Designing a Nanobody Against an ABM Domain-Containing Protein

The target is an ABM domain-containing protein from Gammaproteobacteria: MSYQLLVEFNVKPEKLADFVEIMQGAKSAIAGAAGCNGVQVLVSEDQPNKIVLSEHWATKEQHEDYAEAMRASGAMDKMAEFLQELPVSETFLIR

The starting nanobody, numbered sequentially along its chain, is: EVQLVESGGGVVQPGGSLRLSCVASRIISIFSSMAWYRQTPGNQRDWLATINPAGSTTYADSVKGRFTVSRDNAKNTVYLQMNSLRPEDTALYYCRDQTRGYWGQGTLVTVSS

All structures and outcomes described here are computed predictions, and none has been measured in an experiment.

Does Arg100→His + Gly101→Asp leave the target bound more firmly than the starting design does? Yes, far more firmly, by prediction. In the binder's CDR3 loop, Arg100 forms a salt bridge with target Glu21. The more compact His100 still lies against that residue but hydrogen-bonds to its backbone. Position 101 has no steady contact before or after. Elsewhere, binder Ile28 gains target Asp18 and Glu21, and binder Ile30 gains target Met79, while framework Asn73 loses its hydrogen bonding to target Ser73. This variant cannot separate the effects of its two changes. It becomes the template, the best design so far, on which further changes are made.

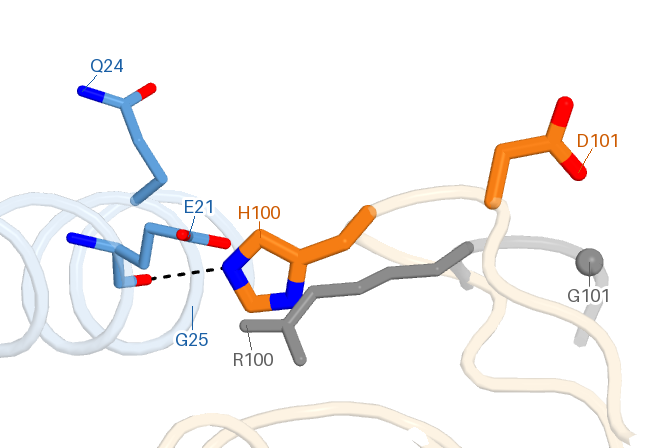
Arg100→His + Gly101→Asp near target Glu21, Gln24 and Gly25, with old side chains gray, new ones orange and target residues blue. Throughout, dashed lines are the polar contacts of just the one model drawn; the text goes by what most predictions agree on, which may be fewer bonds.

Should Ile28→Met + Phe31→Leu + Pro53→Asn + Thr99→Pro be carried forward? No; the set is predicted to undermine binding severely. In the template, Phe31 of CDR1 nestles among target Ile22, Met70, Met79 and their neighbors, and Pro53 of CDR2 also meets Met70. The variant cannot be placed reliably on the target. Losing an aromatic ring from this hydrophobic patch is a plausible cause, though any of the changes could contribute.

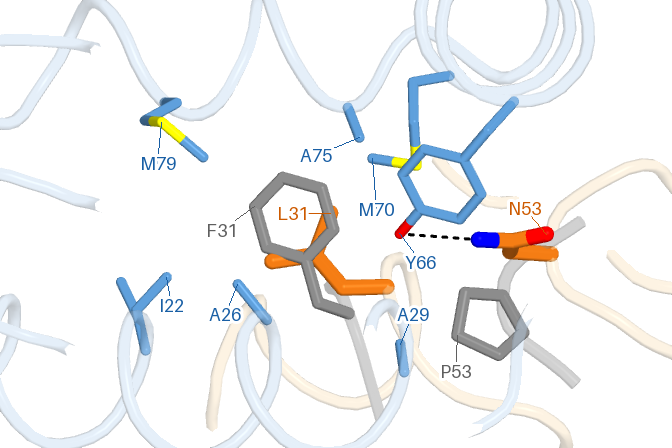
Phe31→Leu and Pro53→Asn with target residues including Ile22, Met70 and Met79.

Is Ile28→Val + Ala54→Ile beneficial, detrimental or neutral? Neutral, as modelled. In CDR1, Val28 keeps the contacts with target Asp18 and Glu21 and adds Ile22. In CDR2, Ile54 rests against target Ala69 and Met70, which alanine only grazes. Binder His100 also gains a hydrogen bond to target Gln24. The added contacts bring no net advantage, and the template stays.

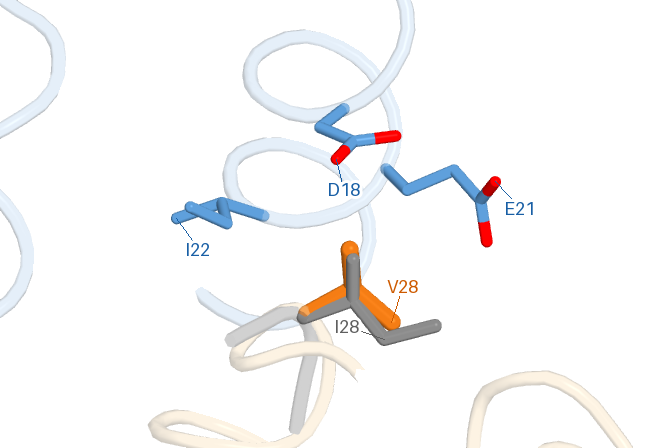
Ile28→Val beside target Asp18, Glu21 and Ile22.

Is Ile30→Leu + Thr99→Val a downgrade from the template? No, it is predicted to be a lateral move. Ile30 in CDR1 touches target Ile22, Ala75, Lys78 and Met79, whereas leucine keeps only Lys78. In CDR3, Val99 settles against target Gln24 and Gly25, which threonine merely brushes. Binder Phe31 trades some packing for a backbone hydrogen bond with target Ala26. Gains and losses may cancel, and neither change is adopted here.

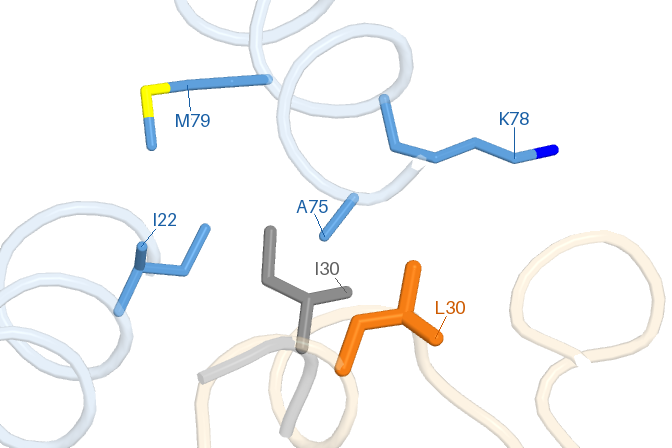
Ile30→Leu among target Ile22, Ala75, Lys78 and Met79.

Does Ile30→Leu alone give a firmer hold on the target? No, the predicted hold is far weaker. Leucine retains target Ala75, Lys78 and Met79 but loses Ile22, while binder Pro53 gains target Ala29. Isoleucine branches closer to the backbone, a shape that may fit this template better. Yet the previous variant also loses Ile22 without an overall penalty, which suggests that the cost depends on other binder residues, such as the one at 99.

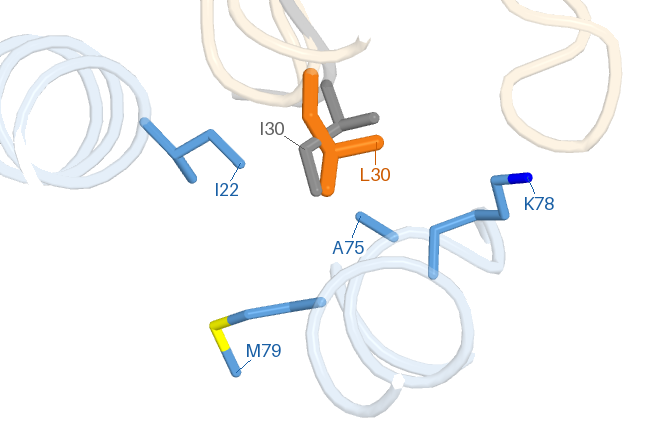
Ile30→Leu with target Ile22, Ala75, Lys78 and Met79.

Should Ala54→Ile be taken forward by itself? No; it is expected to weaken binding. The larger side chain again turns a glancing touch on target Ala69 and Met70 into real packing, but binder His100 stops packing against target Glu21. Filling space under CDR2 may shift the fit under CDR3 in this template.

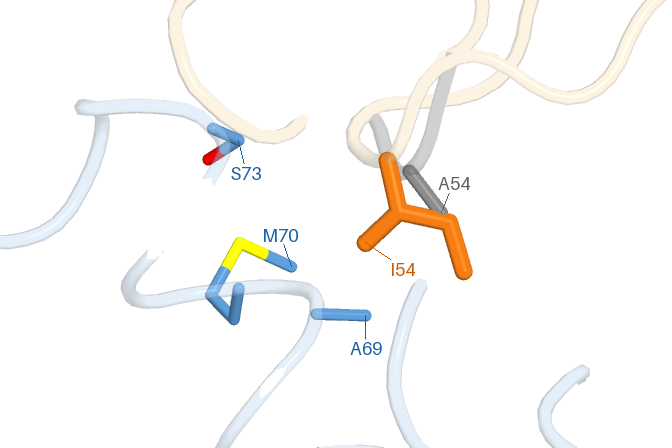
Ala54→Ile near target Ala69, Met70 and Ser73.

Which label fits Ile27→Val + Ile30→Tyr + Pro53→Arg + His100→Phe: beneficial, detrimental or neutral? Strongly detrimental, by prediction. No dependable bound arrangement emerges, so the new contacts are unknown. Phenylalanine lacks the polar ring atoms that let His100 bond to the backbone of target Glu21, arginine brings charge to where proline meets target Met70, and both CDR1 changes reshape hydrophobic contacts. The blame cannot be divided among them.

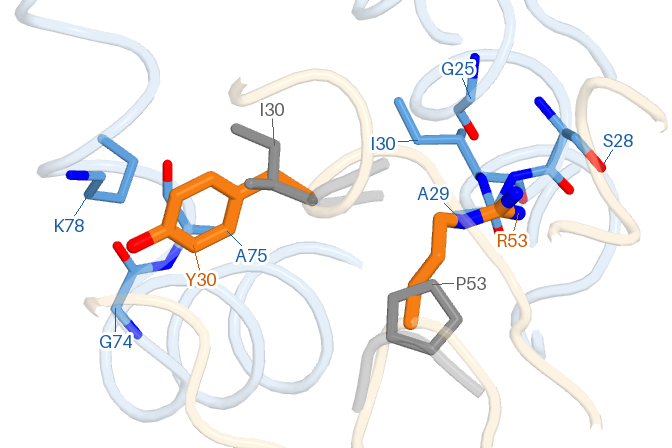
Ile30→Tyr and Pro53→Arg laid onto the template's pose, near target residues including Ala29, Ala75 and Lys78.

Should Thr99→Val count as a downgrade? No, the computed result is essentially level. Valine resembles threonine in shape, with a methyl in place of the hydroxyl, and it sits against target Gln24, Gly25 and Ser28 where threonine only skims them. That closer fit is not enough on its own to replace the template.

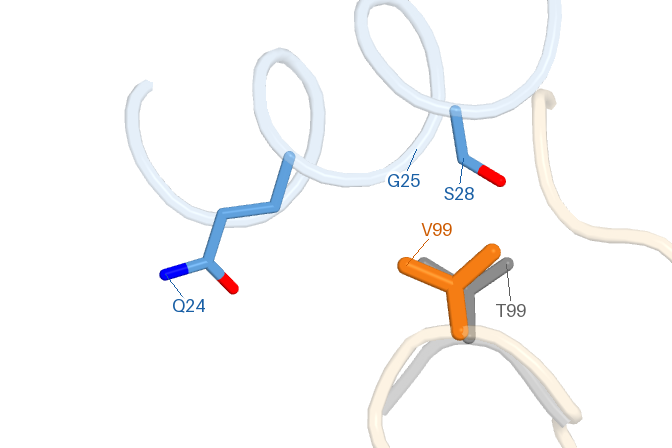
Thr99→Val alongside target Gln24, Gly25 and Ser28.

Is the target held more firmly with Ile30→Leu + Ala54→Ile? No, much less firmly, as modelled. Leu30 keeps target Ala75 and Lys78 but gives up Ile22 and Met79. Ile54 engages target Ala69 and Met70, while its binder neighbor Pro53 loses Met70. Unlike valine at 99, isoleucine at 54 does not appear to offset the leucine.

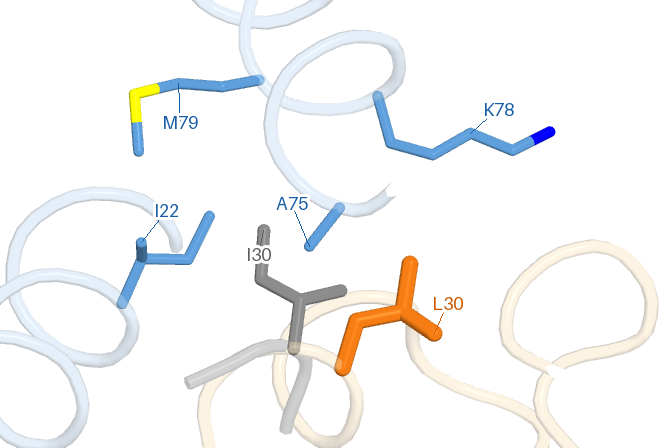
Ile30→Leu facing target Ile22, Ala75, Lys78 and Met79.

Does Ile27→Tyr deserve a place in the design? No; it lowers predicted binding. Both side chains at this CDR1 position lie against target Lys78 and Phe82, so the contacts do not explain the loss. A branched aliphatic group may simply match that surface better than a flat ring with a polar tip.

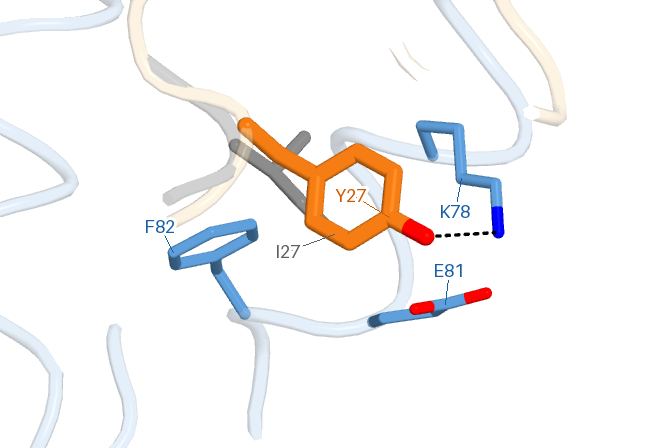
Ile27→Tyr beside target Lys78, Glu81 and Phe82.

Would you call Arg26→Lys beneficial, detrimental or neutral? Neutral, in the prediction. Either residue at this CDR1 position forms a salt bridge with target Asp18, suggesting that both ways of supplying a positive charge serve about equally. The template is unchanged.

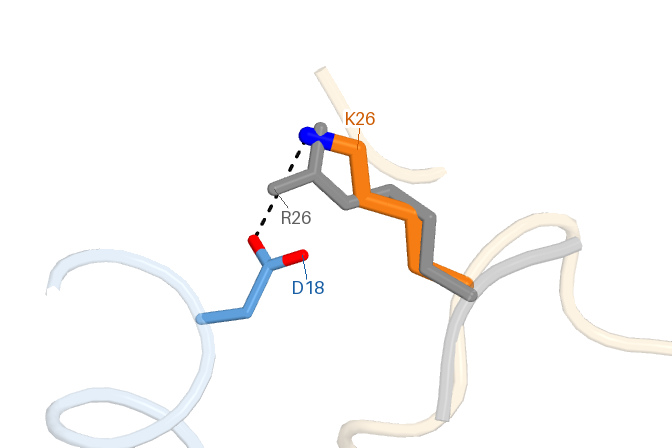
Arg26→Lys opposite target Asp18.

Is Ile28→Phe + Pro53→Phe a step down from the template? Yes, a large predicted downgrade. Ile28 normally lies along target Asp18 and Glu21, and Pro53 against target Met70, but the variant has no trustworthy placement. The bulky rings may crowd the target's helices, and removing proline may loosen CDR2. Neither change is tested alone.

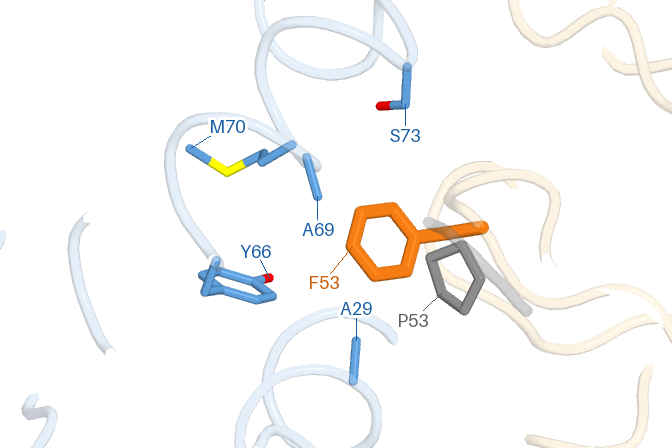
Pro53→Phe amid target Ala29, Tyr66, Ala69, Met70 and Ser73.

Does Ile28→Val + Ala54→Ile + Gln98→Glu + Thr99→Val bind the target more firmly than the template does? Yes, predicted binding is firmer. Val28 preserves contact with target Asp18 and Glu21. Faint touches become packing for Ile54, at target Ala69 and Met70, and for Val99, at target Gln24, Gly25 and Ser28. Binder Pro53 adds target Ala29, while position 98 in CDR3 makes no lasting contact with either side chain. The changes at 28, 54 and 99 bring no gain in earlier variants, so the benefit may come from their combination or indirectly from Glu98. All four enter the template.

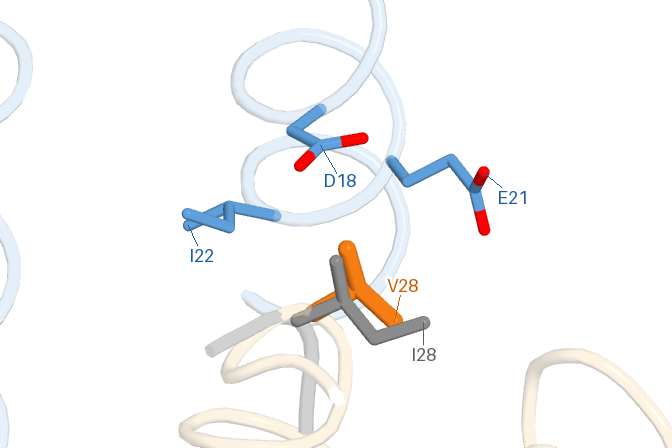
Ile28→Val next to target Asp18, Glu21 and Ile22.

Should Arg26→Lys + Ser33→Ile be carried forward? Yes; the pair is predicted to boost binding. Ser33 in CDR1 has no stable partner, whereas isoleucine reaches target Ser28 and Ala29. Lys26 keeps the salt bridge to target Asp18 and lies against it, but drops the bridge to Glu21. Binder Ile54 gains target Tyr66, and binder Phe31 exchanges some packing for a backbone hydrogen bond with target Ala26. Since lysine alone is neutral in the earlier template, the new hydrophobic contact is the likelier cause, although Ile33 is not tested separately. Both changes join the template.

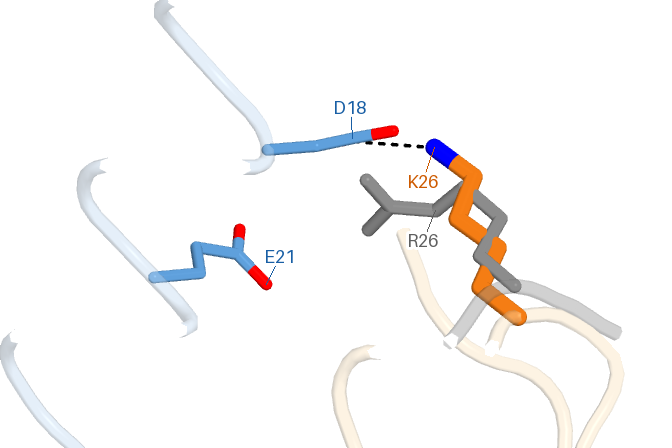
Arg26→Lys near target Asp18 and Glu21.

Is Val28→Asn + Ile30→Tyr + Phe31→Tyr + His100→Tyr beneficial, detrimental or neutral? Detrimental, by a wide computed margin. The variant finds no convincing position on the target. The three CDR1 changes put polar groups on a face that meets target Ile22, Met70, Ala75 and Met79, and tyrosine may be too long to reproduce the bond from His100 to target Glu21. Any of these could matter.

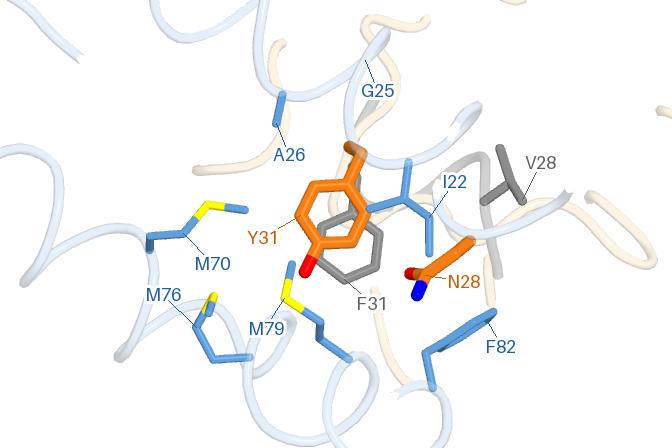
Phe31→Tyr and Val28→Asn laid onto the template's pose, with target residues including Ile22, Met70, Met79 and Phe82.

Should Ile27→Trp be considered a downgrade? Yes, it is predicted to be one. Tryptophan touches target Lys78 and Phe82 just as isoleucine does, so no lost partner accounts for the result. As with tyrosine, a large ring seems a poorer match for this spot.

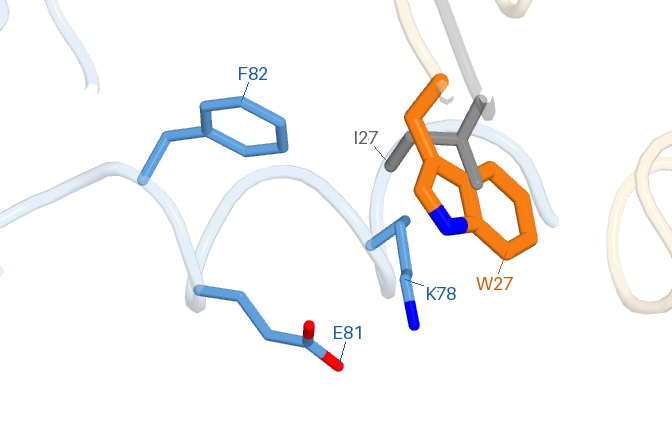
Ile27→Trp beside target Lys78, Glu81 and Phe82.

Does Ile27→Val + Tyr102→Ala tighten the hold on the target? No, the modelled hold is looser. The shorter Val27 keeps target Phe82 but no longer reaches Lys78, and alanine removes the hydrogen bond from Tyr102 of CDR3 to target Glu21. Binder Val99 also loses target Ser28. A new salt bridge from binder Lys26 to Glu21 apparently fails to compensate, and either change could be responsible for the decline.

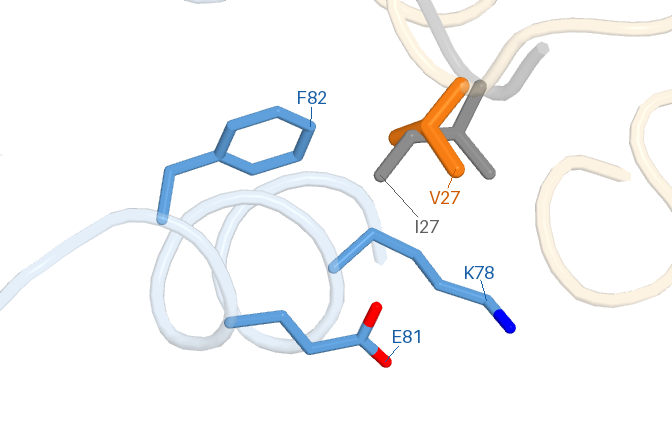
Ile27→Val with target Lys78, Glu81 and Phe82.

Should His100→Arg go into the design? No; it sharply reduces predicted binding. Arginine restores the starting salt bridge with target Glu21, but the hydrogen bond to that residue's backbone disappears, as does the one from binder Tyr102. This isolated reversal supports histidine as a source of the first variant's gain. A compact hydrogen-bonding arrangement appears to suit Glu21 better than a long, flexible, charged side chain at this position.

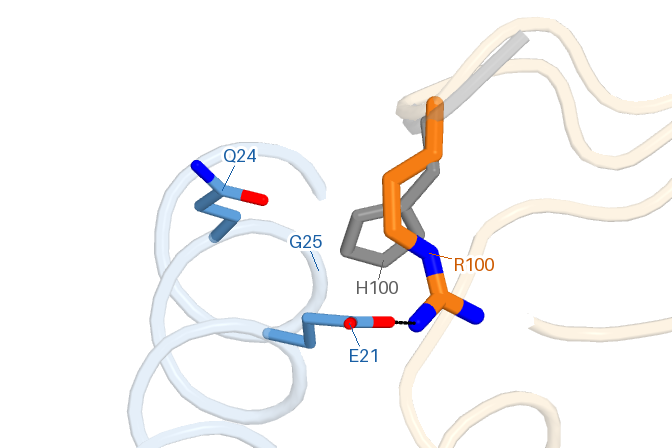
His100→Arg near target Glu21, Gln24 and Gly25.

Which label fits Ile30→Leu on the present template: beneficial, detrimental or neutral? Beneficial, by prediction, and the change is kept. Both side chains touch target Ala75 and Lys78, so the contacts leave the gain unexplained. In this template, however, Ile30 already lacks its earlier contacts with target Ile22 and Met79, so leucine may have less to lose. Binder Val99 is also present, as it is in the only other variant that tolerates Leu30.

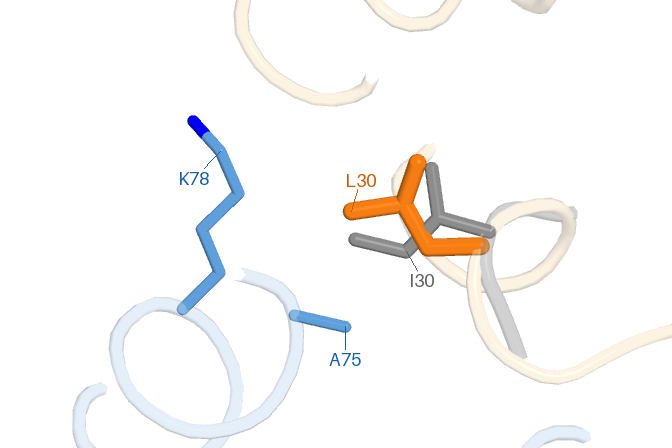
Ile30→Leu beside target Ala75 and Lys78.

The best design overall, predicted to bind far better than the start, carries Arg26→Lys + Ile28→Val + Ile30→Leu + Ser33→Ile + Ala54→Ile + Gln98→Glu + Thr99→Val + Arg100→His + Gly101→Asp. Its sequence is: EVQLVESGGGVVQPGGSLRLSCVASKIVSLFSIMAWYRQTPGNQRDWLATINPIGSTTYADSVKGRFTVSRDNAKNTVYLQMNSLRPEDTALYYCRDEVHDYWGQGTLVTVSS

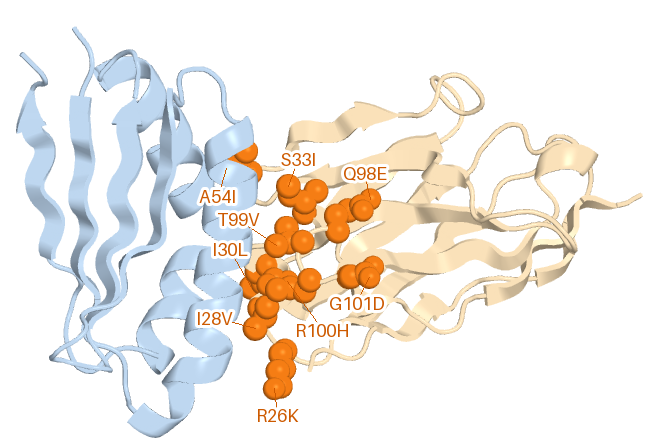
The whole final complex, with the target pale blue, the binder pale orange and side chains that differ from the start as orange spheres.

Against this helical surface, the predictions favor a mostly hydrophobic binder face. At its center, binder Phe31 sits among target Ile22, Met70, Ala75 and Met79. Around it, CDR1 does best with branched aliphatic residues: Ile27 for target Lys78 and Phe82, Val28 for target Asp18, Glu21 and Ile22, Leu30 for target Ala75 and Lys78, and Ile33 for target Ser28 and Ala29. Binder Pro53 and Ile54 cover the area around target Met70, and binder Val99 covers target Gln24, Gly25 and Ser28.

At the acidic edge, the predictions favor a positive charge at binder position 26 for target Asp18, and hydrogen bonds from binder His100 and Tyr102 to target Glu21. They disfavor arginine at 100 and large rings at 27. Bulky or polar replacements at binder positions 28, 30, 31 and 53 also look risky, though that evidence comes only from combined changes. Leu30 and Ile54 are favored only in the right company, since each lowers predicted binding when added alone to an earlier template.